A phenylalanine, set among valine, isoleucine and tyrosine side chains on neighbouring strands, marked the binding site on this SH3b domain-containing protein from Streptomyces.

Target: MALTVALAGSGVVATTGTAQAAAKGCYVTASSAKLRSKPATSSTAVGIAYKNNRCSEKDVVIRGSHFWYKVKMTTGNAKGKTGWIREDLLHTSADDVGTCTPPC

Starting 72-residue minibinder: SEILAPLPIILGNKAILILLYKDGTTEVRWSDNSSSYPFDKNNAKSFKDLSDSDKDIIEKQIEELKKKYGLQ

In silico complex, binder last:
């Protein structure tokens, strides 16, 4: 009793996802990012955003050696919430322009 | 408006942050370089508070930034 399955062709098509790697603007790059009430890791989280969630950059500060972005989430479960996210958890306008993270 | 491009600059003893917004307007925040970055809202000074020579330099940087983004 032998069952042989012969396939005449490999129909596996690897469909690429979104063009997120070429996308400009604000989106979360970390697995998750807390939206914070202040531009500090010790401050209260007012929401949580997830990878590829998009945002609108409302303000930016430099604190220590990091940009911190005040963002309003435009997609995902945190849509409509506003909070501060540290730059290393995001793709932002700074990444589009290639400006340095301070000190520079 | 939404930020299009932040540009941090060190100029002499000053830390300066230029913000280019998507509507084409700009903002300048700065502080003396000795203790904090210009973006602390309790300590930031504005463009009007720069010396005339520093204003000239910053205006040129704003012009170059705008050209880079096709706003001129």
């Amino acid at each position: 009793m032998a069952l042989t399955v012969a396939l005449a062709g490999s129909g596996v098509v690897a469909t690429t996802g979104t063009a997120q790697a070429a996308a400009k603007g604000c989106y979360v790059t970390a697995s998750s990012a807390k939206l914070r009430s202040k531009p500090a890791t010790s401050s209260t989280a007012v929401g949580i955003a997830y990878k590829n969630n998009r945002c609108s950059e409302k303000d930016v500060v430099i604190r220590g050696s990091h940009f911190w972005y005040k963002v309003k989430m435009t997609t995902g479960n945190a849509k409509g919430k506003t909070g501060w996210i540290r730059e290393d958890l995001l793709h932002t306008s700074a990444d589009d322009v290639g400006t340095c993270t301070p000190p520079c | 408006s939404e930020i299009l491009a932040p540009l941090p600059i060190i100029l002499g003893n000053k830390a300066i942050l230029i913000l280019l917004y998507k509507d084409g307007t700009t903002e300048v925040r700065w502080s003396d370089n000795s203790s904090s970055y210009p973006f602390d809202k309790n300590n930031a000074k504005s463009f009007k508070d720069l010396s005339d020579s520093d204003k000239d330099i910053i205006e040129k940087q704003i012009e170059e930034l705008k050209k880079k983004y096709g706003l001129q």

All structures and outcomes here were computed from predicted interfaces, and none was measured.

That phenylalanine, target Phe67, initially lay against binder Pro6 and Pro8. Binder Leu17 and Leu19 covered target Ile62 and Val60, while binder Arg29 formed a salt bridge with target Asp59. Each candidate was compared with the best design so far, the baseline.

The first candidate changed binder Pro6 to Ile. The proline, in the first strand, had touched target Phe67, Ser93 and Ala94, with a backbone hydrogen bond to Thr99. Predicted binding was far stronger, and this became the baseline. In a shifted pose, isoleucine met target Val60, Tyr69 and Ala94 and bonded through its backbone to Ser93, while binder Pro8 paired with the target Cys100 backbone. Restoring the amide hydrogen that proline lacks may have helped, alongside the hydrophobic packing.

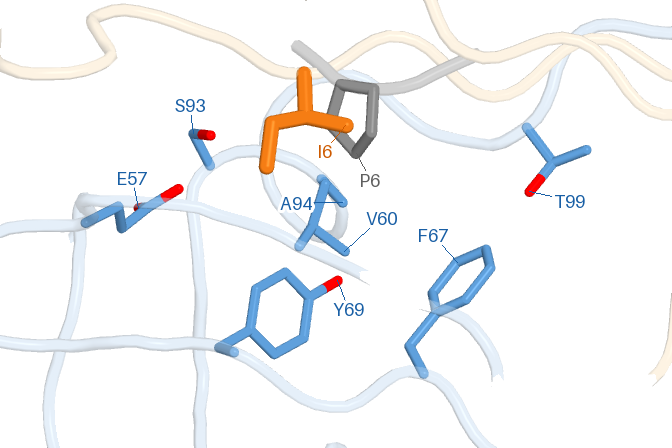
Pro6 to Ile, with the old side chain gray, the new one orange, and target residues including Val60, Tyr69 and Ala94 blue. Throughout, dashed lines are the polar contacts of just the one model drawn; only those that persist from model to model count as bonds in the text.

Next came Ile3 to Asn and Ser36 to Met. The loop isoleucine had rested on target Lys58, and the fourth-strand serine had grazed Gly64. This candidate underperformed badly in silico. Asparagine hydrogen-bonded to the target backbone at Glu57 and Lys58, and methionine brushed Ile62. The pose moved, however, and lost packing at binder positions 6 and 8 probably outweighed those gains.

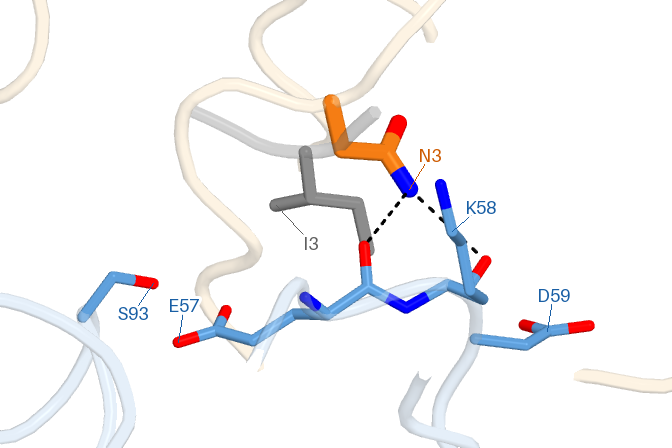
Ile3 to Asn beside target Glu57, Lys58 and Asp59.

Tyr37 to Phe removed a hydroxyl from a binder loop residue with no steady target contact. Predicted affinity fell sharply. The phenylalanine backbone bonded to target Gly98 and Cys100, while binder residues 7 to 9 lost packing, suggesting a rearrangement at the first strand's expense.

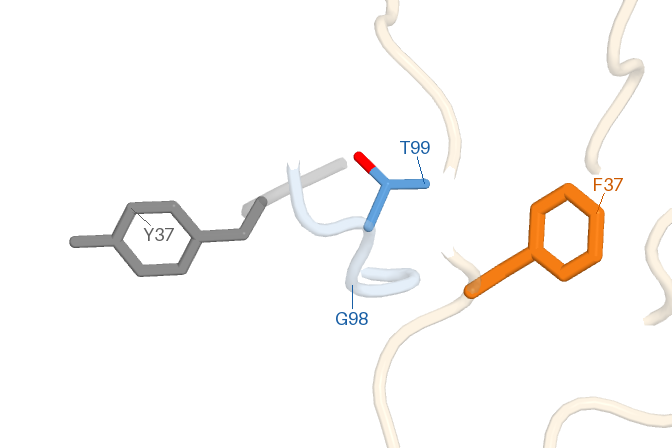
Tyr37 to Phe near target Gly98 and Thr99, with the old binder laid onto the new pose.

Asp40 to Lys was paired with Gln61 to His. The loop aspartate had skimmed target Val61, and the helix glutamine target Cys100 and Cys104. The result was a poorer predicted binder. Lysine found no steady partner and histidine only grazed target Thr99, marginal changes that did not explain the decline.

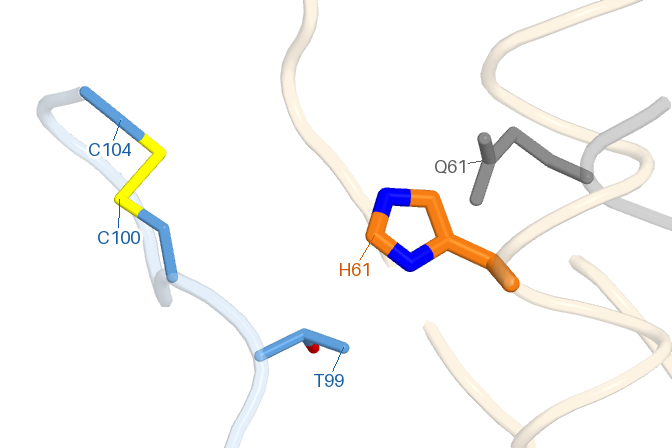
Gln61 to His near target Thr99, Cys100 and Cys104.

Another candidate combined Ile3 to Leu, beside target Lys58, with Pro8 to Arg, where proline had contacted target Phe67, Ala94 and Thr99. Predicted binding was much weaker. Both kept those contacts, leucine added target Glu57, and arginine added hydrogen bonds and a salt bridge to target Asp95. The pose shifted, but the contacts alone gave no reason for the loss.

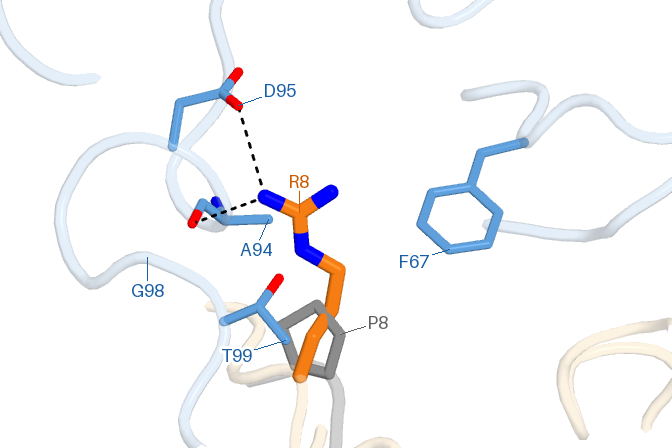
Pro8 to Arg among target Phe67, Ala94, Asp95 and Thr99.

Leu7 to Ile and Arg29 to Tyr followed. Leucine had leaned on target Val97, and the third-strand arginine had held target Asp59 and the Val60 backbone. The pair was predicted to be very harmful. Isoleucine moved to target Ala94, tyrosine made no steady contact, and binder Pro8 lost its backbone bond to target Cys100. Removing the charged anchor plausibly let the binder slip.

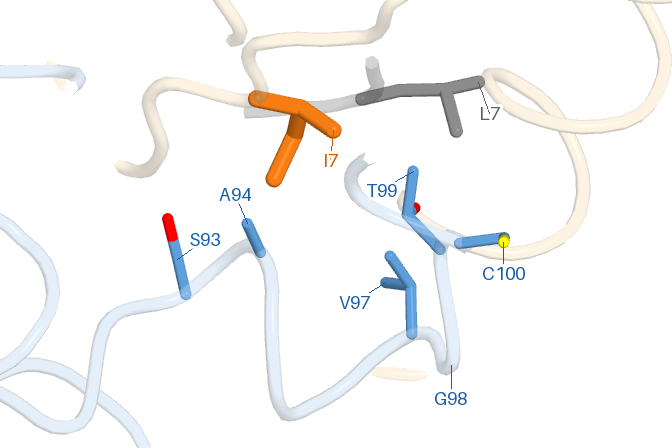
Leu7 to Ile near target Ala94 and Val97.

Ile6 to Lys altered the side chain lying against target Val60, Tyr69 and Ala94. It underperformed severely in silico, and the binder could not be placed reliably. That hydrophobic patch probably offered little compensation for burying a charge.

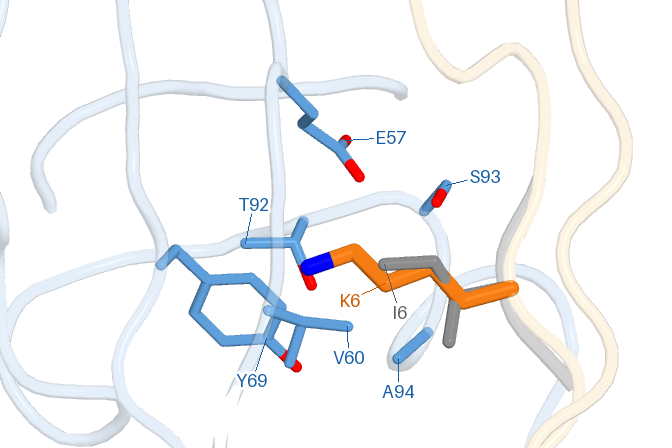
Ile6 to Lys, laid onto the earlier pose beside target Val60, Tyr69 and Ala94.

Ile6 to Val, at that same patch, came with Pro8 to Lys, over target Phe67, Ala94 and Thr99. Predicted affinity rose, and both mutations entered the baseline. Valine retained target Val60 and Ala94. Lysine lay along target Phe67 and Thr99 and formed a salt bridge with Glu87, while binder Glu2 gained one with target Lys58. Lysine's nonpolar stem and charged tip seemed well suited, though neither mutation was tested alone.

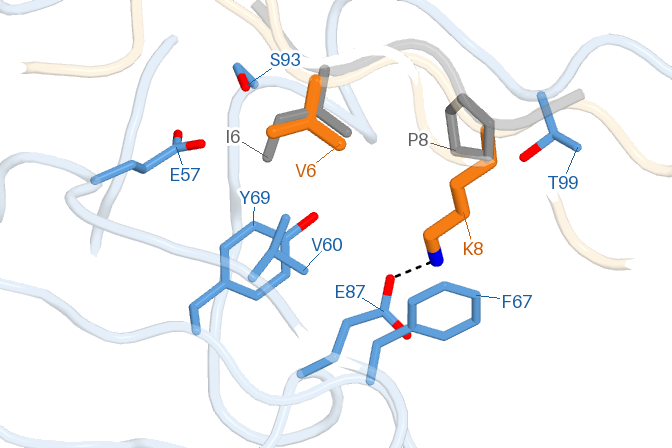
Pro8 to Lys and Ile6 to Val with target Val60, Phe67, Glu87 and Thr99.

Ala5 to Asn was tried with Leu17 to Phe. Alanine had lightly touched target Ser93 and Val97, and the second-strand leucine had spanned Val60, Ile62 and Phe67. This was a far poorer predicted binder. Asparagine bonded to the target Ser93 backbone, but phenylalanine lost Val60, and binder Glu2, Val6 and Leu7 each lost a contact. The added bulk may have disturbed the fit.

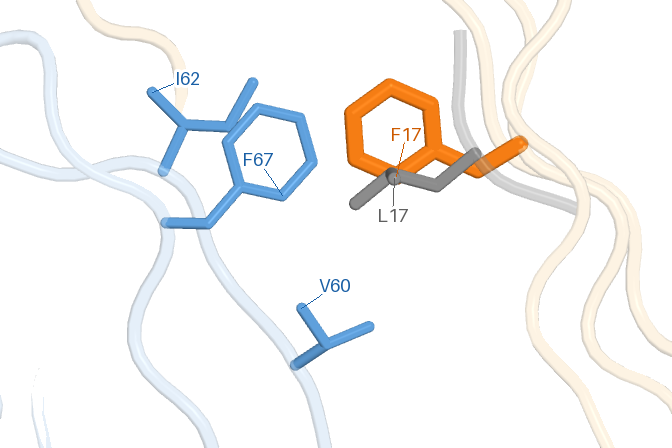
Leu17 to Phe against target Val60, Ile62 and Phe67.

Ile10 to Lys replaced a first-strand side chain resting on target Thr99 and Thr101. It was predicted to be harmless but no real gain, so the baseline stood. The threonine packing vanished, yet the backbone bond to target Cys100 survived and binder Ser31 reached target Ile62, perhaps compensating.

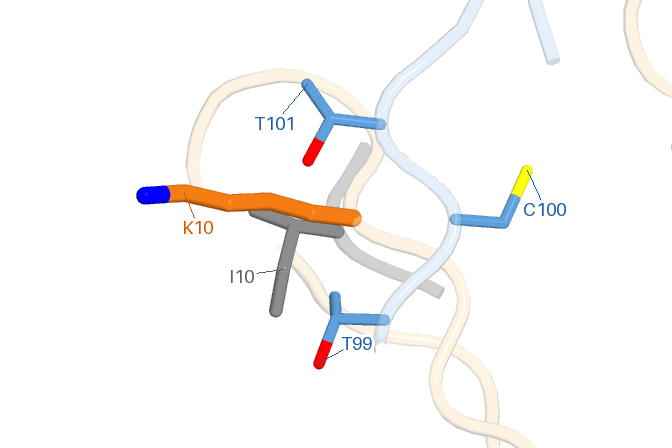
Ile10 to Lys beside target Thr99, Cys100 and Thr101.

Val6 to Pro and Lys8 to Ala changed the residues contacting target Val60 and Ala94, and Phe67, Thr99 and Glu87, respectively. Predicted affinity dropped steeply, with no trustworthy pose. Losing both a backbone hydrogen-bond donor and a salt bridge was a plausible cause.

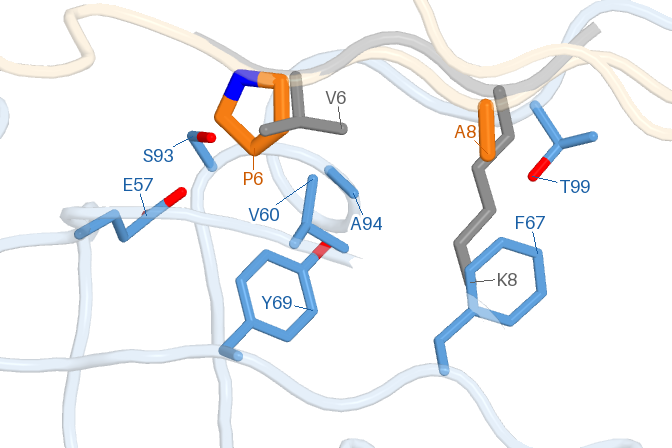
Val6 to Pro and Lys8 to Ala, laid onto the earlier pose near target Val60, Phe67 and Ser93.

Ile3 to Arg accompanied Lys41 to Ala. Isoleucine had by now lain along target Glu57, Lys58 and Asp59, while the loop lysine had no steady partner. The candidate greatly underperformed in silico. Its placement was uncertain, so repulsion between arginine and target Lys58 remained only a guess.

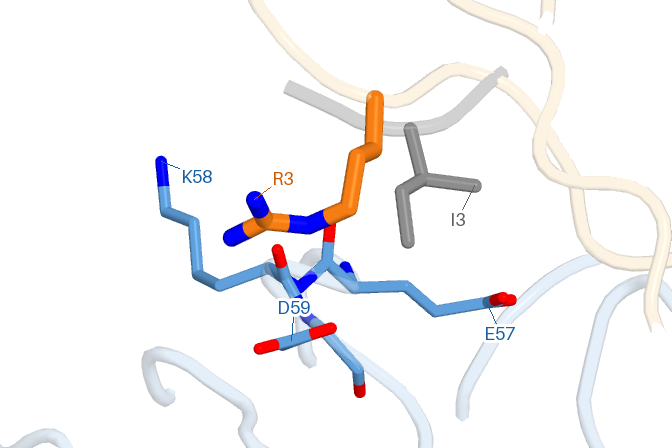
Ile3 to Arg, laid onto the earlier pose beside target Glu57, Lys58 and Asp59.

Glu2 to Asp and Arg29 to Trp changed the binder's salt-bridge partners for target Lys58 and Asp59. Predicted binding weakened greatly. Aspartate kept its bridge, but tryptophan made no steady contact and binder Val6 left target Val60. As with tyrosine, an aromatic ring seemed a poor substitute for the positive charge.

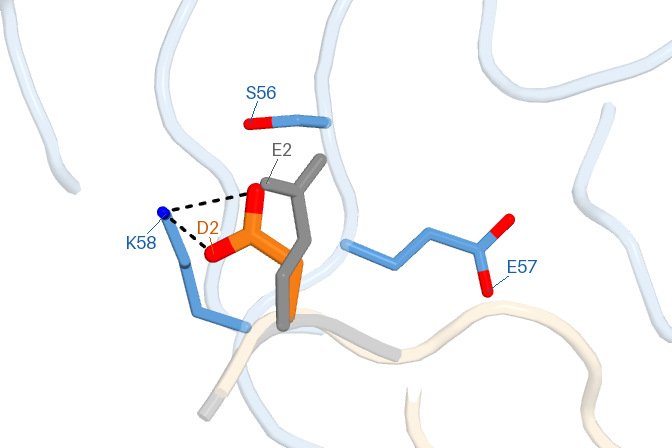
Glu2 to Asp near target Ser56, Glu57 and Lys58.

Glu2 to Leu and Lys8 to Arg replaced the residues bridging to target Lys58 and Glu87. Together they were predicted to be very harmful. Leucine touched target Lys58 and arginine hydrogen-bonded to Thr99, but both salt bridges disappeared, which probably explained the loss. Despite sharing lysine's charge, arginine again failed to engage target Glu87.

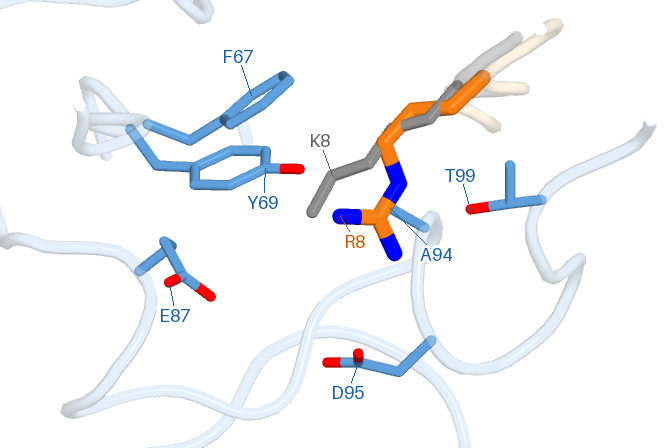
Lys8 to Arg with target Phe67, Glu87 and Thr99.

Ile3 to Phe was combined with Arg29 to Lys. Isoleucine had followed target residues 57 to 59, and arginine had held target Asp59 and the Val60 backbone. This candidate outperformed the baseline in silico and replaced it. Phenylalanine kept the old contacts and extended to target Val60 and Tyr69, lysine preserved both of arginine's interactions, and binder Val6 reached target Tyr69. Fuller coverage of the hydrophobic patch was a likely benefit, although the mutations were not separated.

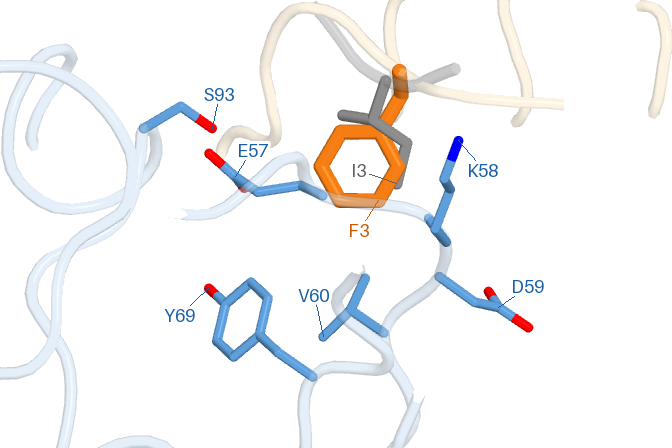
Ile3 to Phe among target Glu57, Lys58, Val60 and Tyr69.

Ile10 to Ala and Gln61 to Lys came next. Isoleucine had covered target Thr99 and Thr101, and glutamine had touched Cys100. Predicted affinity fell. Lysine added target Cys104, but alanine kept only its backbone bond, and binder Ala15 and Asn33 lost target Phe67 and Ile62. Since lysine at position 10 had shed the threonine packing harmlessly, these other losses may have mattered more.

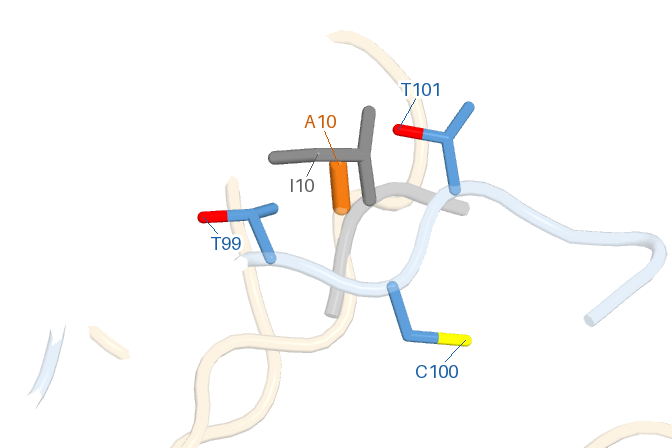
Ile10 to Ala beside target Thr99, Cys100 and Thr101.

Leu17 to Asn, over target Val60, Ile62 and Phe67, was paired with Gln61 to His, beside target Cys100. The result was a much poorer predicted binder. Histidine added target Cys104, but asparagine lost Ile62 and binder Phe3 came off target Val60. A polar amide probably suited this greasy surface badly.

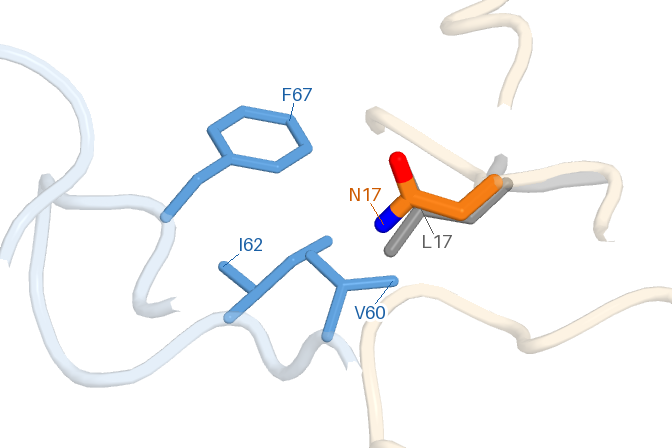
Leu17 to Asn against target Val60, Ile62 and Phe67.

The best design overall, a far better predicted binder than the start, carried Ile3 to Phe, Pro6 to Val, Pro8 to Lys and Arg29 to Lys, and its interface was confidently modelled.

Final sequence: SEFLAVLKIILGNKAILILLYKDGTTEVKWSDNSSSYPFDKNNAKSFKDLSDSDKDIIEKQIEELKKKYGLQ

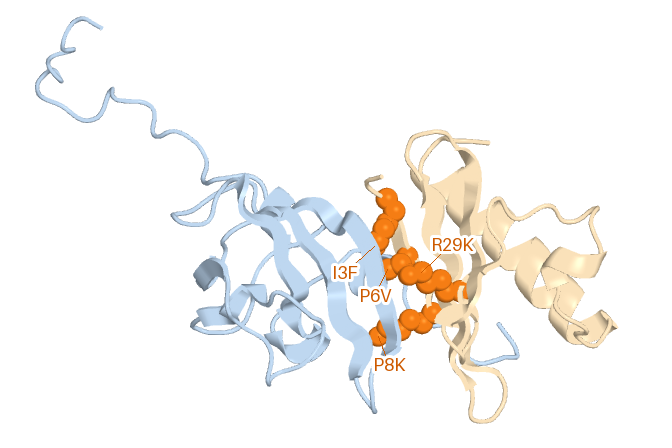
The final complex, with the target pale blue, the binder pale orange and side chains differing from the start as orange spheres.

The predictions favored a first strand whose backbone bonded to target Ser93 and Cys100, with valine or isoleucine at binder position 6. Around the target's Val60, Tyr69 and Phe67 patch, they favored phenylalanine at binder position 3 and leucine at 17. Complementary charges bordered this packing: binder Glu2 for target Lys58, binder Lys8 for target Glu87, and lysine or arginine at binder position 29 for target Asp59. Binder position 10 tolerated lysine.

The clearest things to avoid in the binder were proline or lysine at 6 and phenylalanine at 37. Paired mutations also argued, less directly, against polar residues at 3, arginine at 8, asparagine or phenylalanine at 17, and aromatics at 29.